# A nanobody against a bacterial plasmid stabilization protein

How do you grip a surface where greasy side chains lie beside hydroxyls, charges and exposed backbone? Covering the greasy parts pays, but every polar group buried along the way needs a partner. That is the problem this bacterial plasmid stabilization protein poses for our nanobody.

Target: MIQLVWTHTFARTARRFLKRTPHLRGEFEHTLRQLEEDPSHPKLRLHPLKGKLAGKHAVSLTYSHRIVLILALEDDQIILLDVGTHDQAYR

Starting binder: DVQLVESGGGLVQPGGSLRLSCAASGDVSNIQLMGWYRQAPGKQRELVATIFSDGDIDYADSVKGRFTISRDNAKNTVYLQMNSLRPEDTAVYYCNALKTRGNGLSIRYWGQGTLVTVSS

All structures and binding effects here are computed rather than measured, and may be mistaken. Numbering runs sequentially along each chain, not by an antibody scheme. Substitutions are always in the binder, whose variable loops are CDR1, CDR2 and CDR3.

## CDR2 and the target helix

Problem: Binder Q32 lies against target G55 and I70, D58 hydrogen-bonds to the backbone of target H8 and T9, and G104 grazes target H57. Would you expect Q32→D/D58→T/G104→M to help engagement?

Solution: No, it should hinder engagement severely. The model cannot place this binder reliably. Losing an aspartate suited to backbone NH groups may contribute.

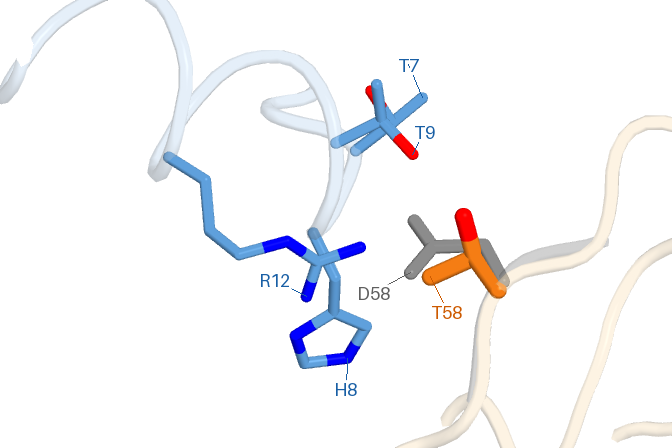
D58→T near target H8 and T9, overlaid on the earlier pose, with old side chains gray, new ones orange and target residues blue. Each close-up shows one of several predicted models, with close polar atoms joined by dashes; the text follows the consensus of the predictions, so the two can differ.

Problem: Binder L33 brushes target I70, D58 holds the target helix, and R108 skims target D75, Q77 and I79. Up, down or flat: binding after L33→W/D58→Q/R108→F?

Solution: Sharply down, by prediction, with no dependable pose. D58 is again replaced, but two new aromatic rings could equally be responsible.

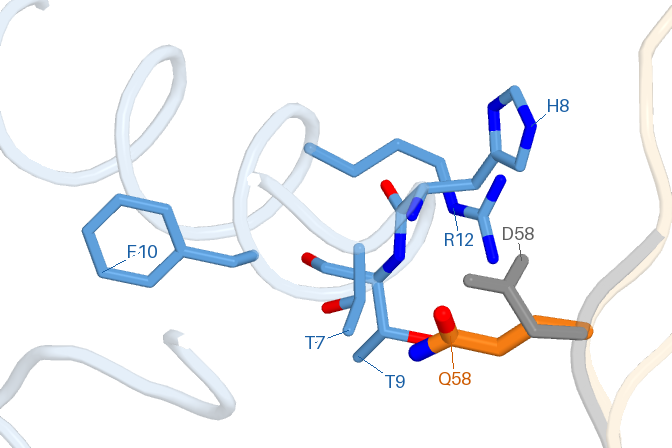
D58→Q overlaid on the earlier pose, near target H8, T9 and R12.

## CDR1 and CDR3 around target I70

Problem: Binder Q32 touches target G55 and I70, while S106 pairs backbones with target L71. If you tried Q32→R/S106→M, what would you anticipate?

Solution: A large predicted decline, with placement uncertain. Both side chains grow, and arginine brings positive charge near target K56, so crowding or repulsion is plausible.

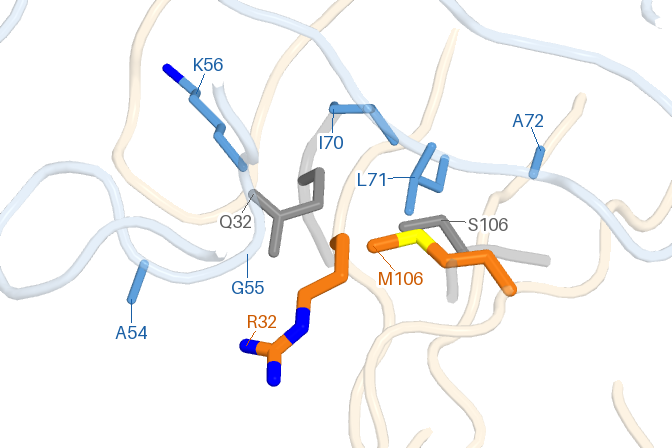
Q32→R/S106→M beside target K56, I70 and L71.

Problem: Binder Q32 and L98 both meet target I70, and I107 meets target E74. Does Q32→L/L98→I/I107→T leave binding intact?

Solution: No, predicted binding is impaired, and no clear pose emerges. Altered branching might disturb the fit around target I70, though no substitution is tested alone.

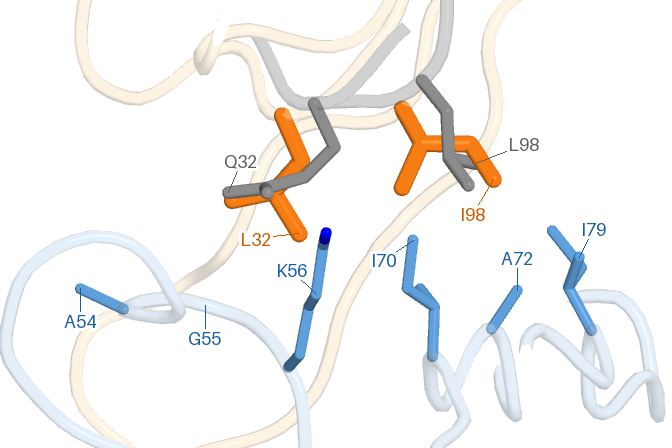
Q32→L and L98→I around target G55 and I70.

Problem: Binder L105 rests on target L71 and L73. Would you expect L105→I to help, as part of Q32→I/L105→I/I107→T?

Solution: No, predicted engagement seems about the same, and the start remains the running best. Binder I32 and T107 keep their predecessors' contacts, while I105 lets go. Binder F52 reaches target I70 as L98 leaves it, so gains may offset losses.

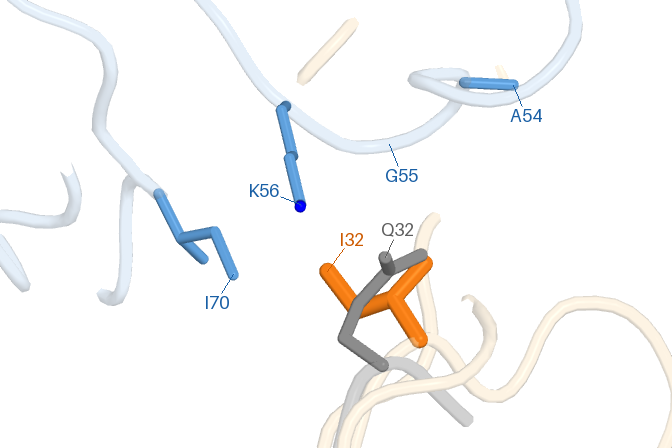
Q32→I beside target G55 and I70.

Problem: Binder L98 covers target I70, L105 covers target L71 and L73, and S106 bonds to that strand's backbone. Up, down or flat after L98→R/L105→R/S106→F?

Solution: Far down in the model, which settles on no pose. Pressing charges against hydrocarbon is a likely cost.

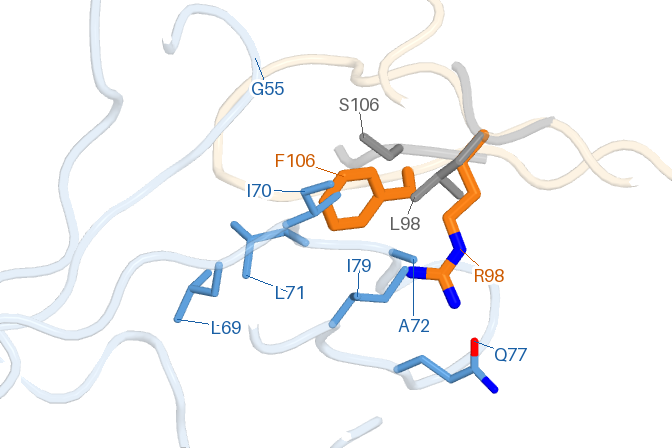
L98→R and S106→F overlaid on the earlier pose, near target I70, L71 and A72.

Problem: Binder Q32 sits by target G55 and I70, while I57 has no lasting contact. What would you anticipate from Q32→R/I57→T?

Solution: A steep predicted decline, without a trustworthy pose. Arginine 32 has now accompanied two losses, which casts suspicion on it.

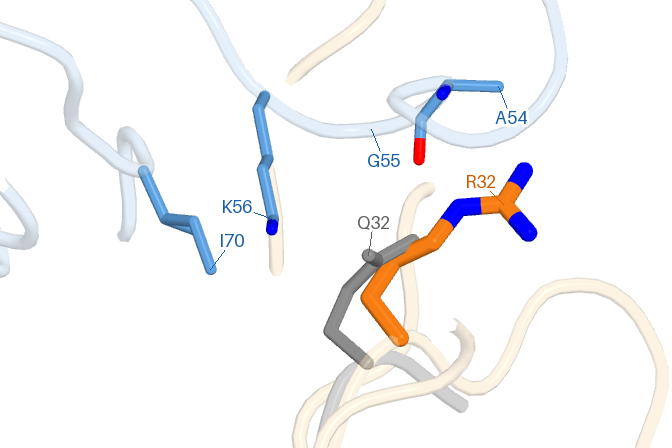
Q32→R near target G55, K56 and I70.

## CDR2 and the target strands

Problem: Binder F52 leans on target L81, and L105 on target L71 and L73. Does F52→E/L105→V leave binding intact?

Solution: No, it is predicted to impair binding, and the pose is unresolved. A carboxylate probably makes a poor neighbor for leucine, and valine has less reach.

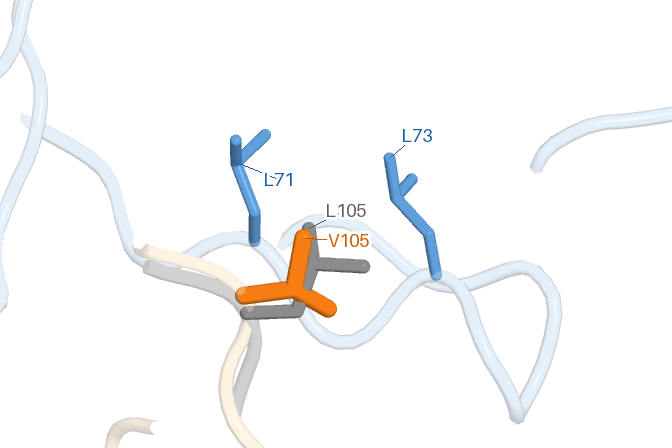
L105→V beside target L71 and L73.

Problem: Binder F52 contacts target L81, and D58 bonds to target H8 and T9. Would you expect F52→L/D58→Y to help?

Solution: Yes, it should help greatly, and this design becomes the running best. The binder shifts, putting L52 against target T7 and Y58 against target V5. Binder L33 reaches target I79, while framework residues Y37 and L47 engage target Q77 and V5 respectively. Some old contacts go, including binder L98 with target I70 and L105 with target L71. Covering the hydrophobic strands plausibly outweighs those losses.

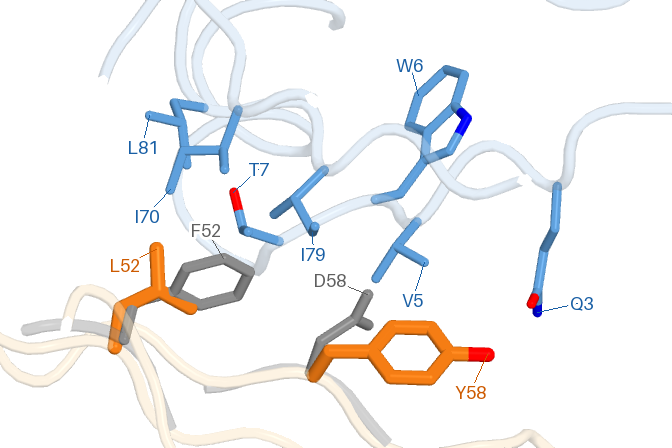
F52→L/D58→Y near target V5, T7 and L81, with the old binder overlaid on the new pose.

Problem: Binder L52 now touches target T7, and S106 only brushes target L71. Up, down or flat after L52→Y/S106→E?

Solution: Predicted binding falls far, and no reliable pose remains. Tyrosine may be too bulky here, or glutamate unwelcome near the target's acidic loop.

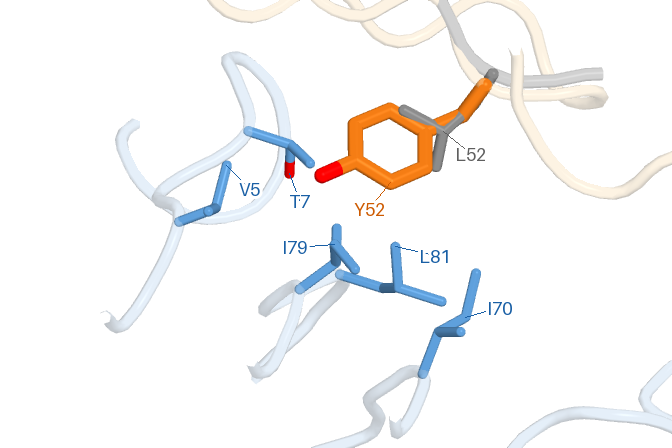
L52→Y overlaid on the earlier pose, near target V5, T7 and L81.

## CDR1 at target K56 and CDR2 at target T7 to T9

Problem: Binder Q32 hydrogen-bonds to target K56 and touches I70, while V28 makes no persistent contact. What would you anticipate from V28→I/Q32→R?

Solution: A predicted decline. Binder I28 stays clear, and R32 trades both contacts for a bond to the backbone of target A54. Unlike glutamine, arginine cannot accept a hydrogen bond from lysine, which may explain the loss.

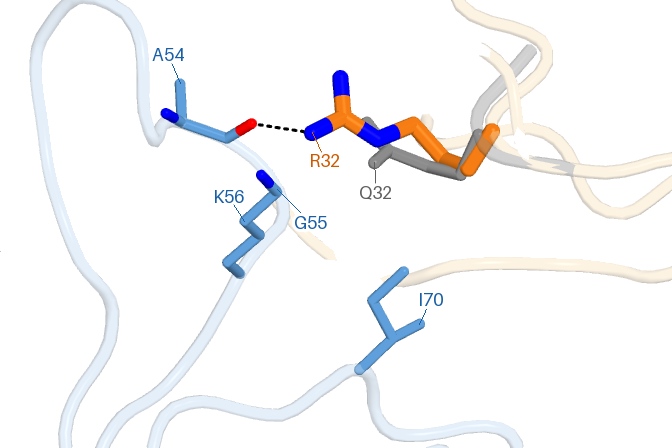
Q32→R near target A54, K56 and I70.

Problem: Binder D56 bonds to target T7, T9 and the H8 and T9 backbone. Binder I57 pairs backbones with target H8, and V28 remains aloof. Does V28→I/D56→N/I57→T leave binding intact?

Solution: Yes, and predicted binding improves, giving a new running best. Binder N56 keeps those bonds except the one to target H8, T57 preserves the backbone pairing, and L52 moves from target T7 to L81. A neutral amide may be cheaper to bury than a carboxylate, but the contacts cannot assign credit.

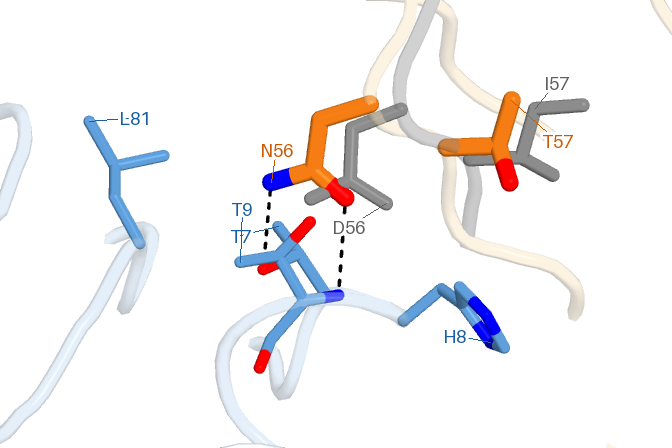
D56→N and I57→T alongside target T7, H8 and T9.

Problem: Binder Q32 engages target G55, K56 and I70, and Y58 covers target V5. Would you expect Q32→I/Y58→D to help?

Solution: No, it should hinder engagement badly. The binder shifts, D58 returns to target H8 and T9, and the L33, Y37 and L47 contacts vanish. Binder I32 lacks the bond to target K56, and a new salt bridge from binder D54 to that lysine does not compensate. This suggests that position 58 steers the pose.

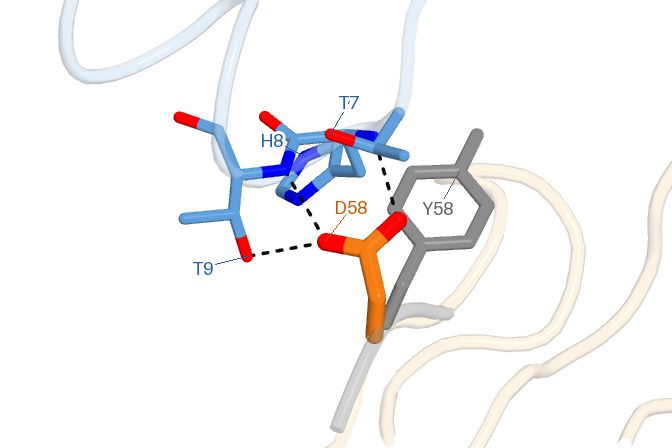
Y58→D near target T7, H8 and T9, with the old binder overlaid on the new pose.

Problem: Binder L52 meets target L81, N56 bonds to target T7 and T9, and Y58 meets target V5. Up, down or flat after L52→Y/N56→K/Y58→T?

Solution: Strongly down, as modelled, with another shift. Binder Y52 finds target V5 and I79, but K56 lies on target T7 and H8 without hydrogen bonds, and T58 hardly reaches target V5. Weakening the polar and hydrophobic anchors together probably costs too much.

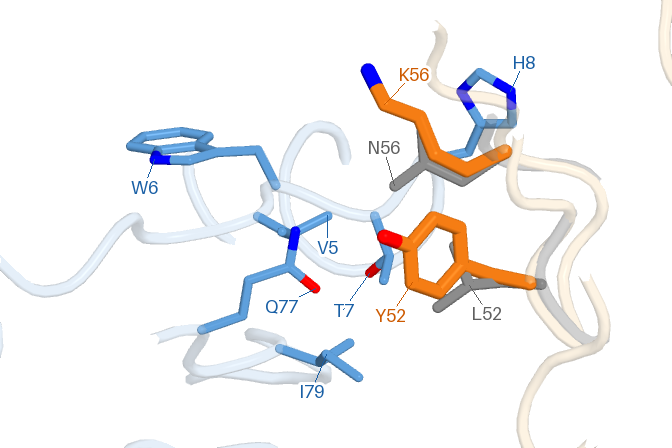
L52→Y and N56→K near target V5, T7, H8 and I79, with the old binder overlaid on the new pose.

## Side chains facing target I70 and T9

Problem: Binder Q32 bonds to target K56, and G104 grazes target H57. What would you anticipate from Q32→F/G104→L?

Solution: A large predicted decline. Binder F32 still covers target G55 and I70, and L104 settles against target H57. However, the lysine bond disappears and binder L52 leaves target L81. Added grease apparently cannot replace these, and losing glycine may also strain CDR3.

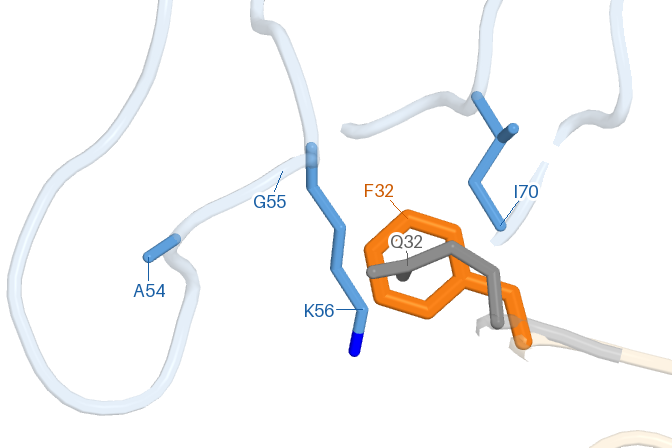
Q32→F beside target G55, K56 and I70.

Problem: Binder Q32 holds target K56, N56 holds target T7 and T9, and T57 pairs with target H8. Does Q32→V/N56→S/T57→L leave binding intact?

Solution: No, predicted binding suffers heavily. Binder L57 keeps the backbone pairing, but V32 touches only target I70 and S56 bonds only to target T9. The shorter side chains probably leave polar partners unsatisfied.

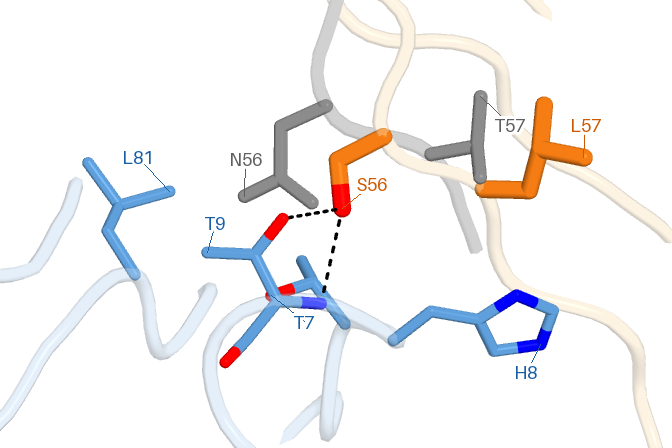
N56→S and T57→L alongside target T7, H8 and T9.

Problem: Binder N56 bridges target T7 and T9, while S106 skims target L71. Would you expect N56→L/S106→M to help?

Solution: No, it should hinder engagement greatly, and the pose becomes uncertain. Leucine resembles asparagine in shape but cannot bond to hydroxyls, a likely cost, though methionine may share the blame.

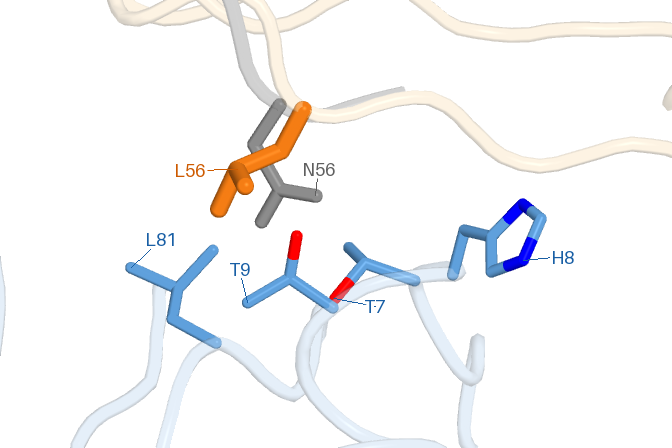
N56→L near target T7 and T9.

Problem: Binder L33 rests on target I79, and T57 pairs backbones with target H8. Up, down or flat after L33→P/T57→I?

Solution: Down, by prediction. Binder P33 touches target I70 and I79, and I57 keeps the pairing, but binder Q32 loses target K56. Proline may reshape CDR1, although giving up threonine could also matter.

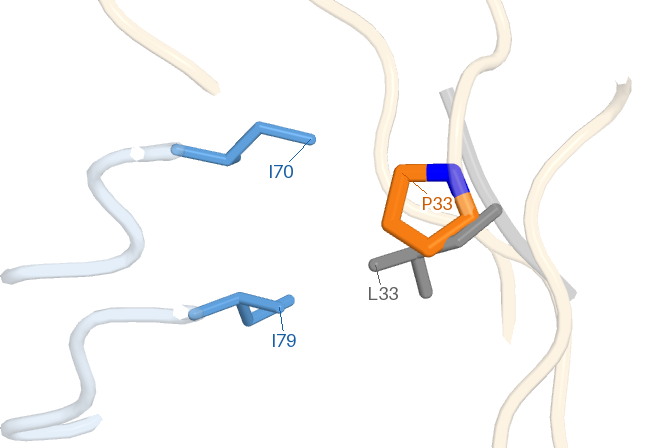
L33→P beside target I70 and I79.

## The whole interface

The best design overall carries V28→I/F52→L/D56→N/I57→T/D58→Y. It has a confidently modelled interface and is predicted to bind far better than the start.

Final binder: DVQLVESGGGLVQPGGSLRLSCAASGDISNIQLMGWYRQAPGKQRELVATILSDGNTYYADSVKGRFTISRDNAKNTVYLQMNSLRPEDTAVYYCNALKTRGNGLSIRYWGQGTLVTVSS

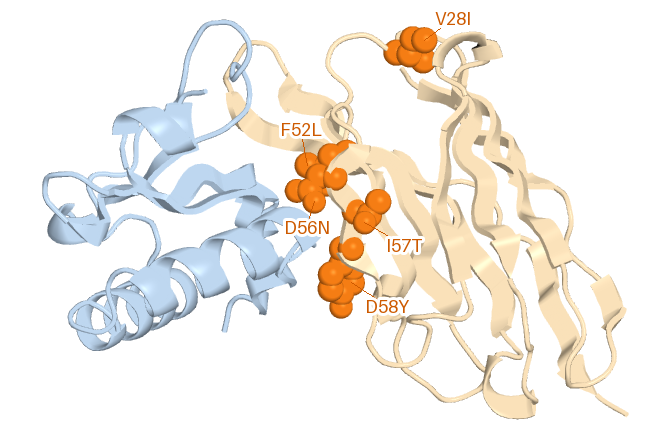
The final complex, with the target pale blue, the binder pale orange and the substituted side chains as orange spheres.

So what does this target want? The predictions favor hydrophobic cover for its strands: binder Y58 and L47 on target V5, L33 on target I79, and L52 on target L81. Around that patch they favor neutral hydrogen bonders: binder N56 for target T7 and T9, Q32 for target K56, and Y37 for target Q77. Binder T57 meets target H8 through its backbone, so its side-chain preference is less clear. In CDR3, binder L98 touches target A72, T100 touches target G55, and R108 forms a salt bridge with target D75.

In this pose, the predictions argue against arginine or purely hydrophobic residues at binder 32, proline at 33, tyrosine at 52, lysine, serine or leucine at 56, and aspartate or threonine at 58. Since substitutions always came in groups, each of these warnings remains an inference.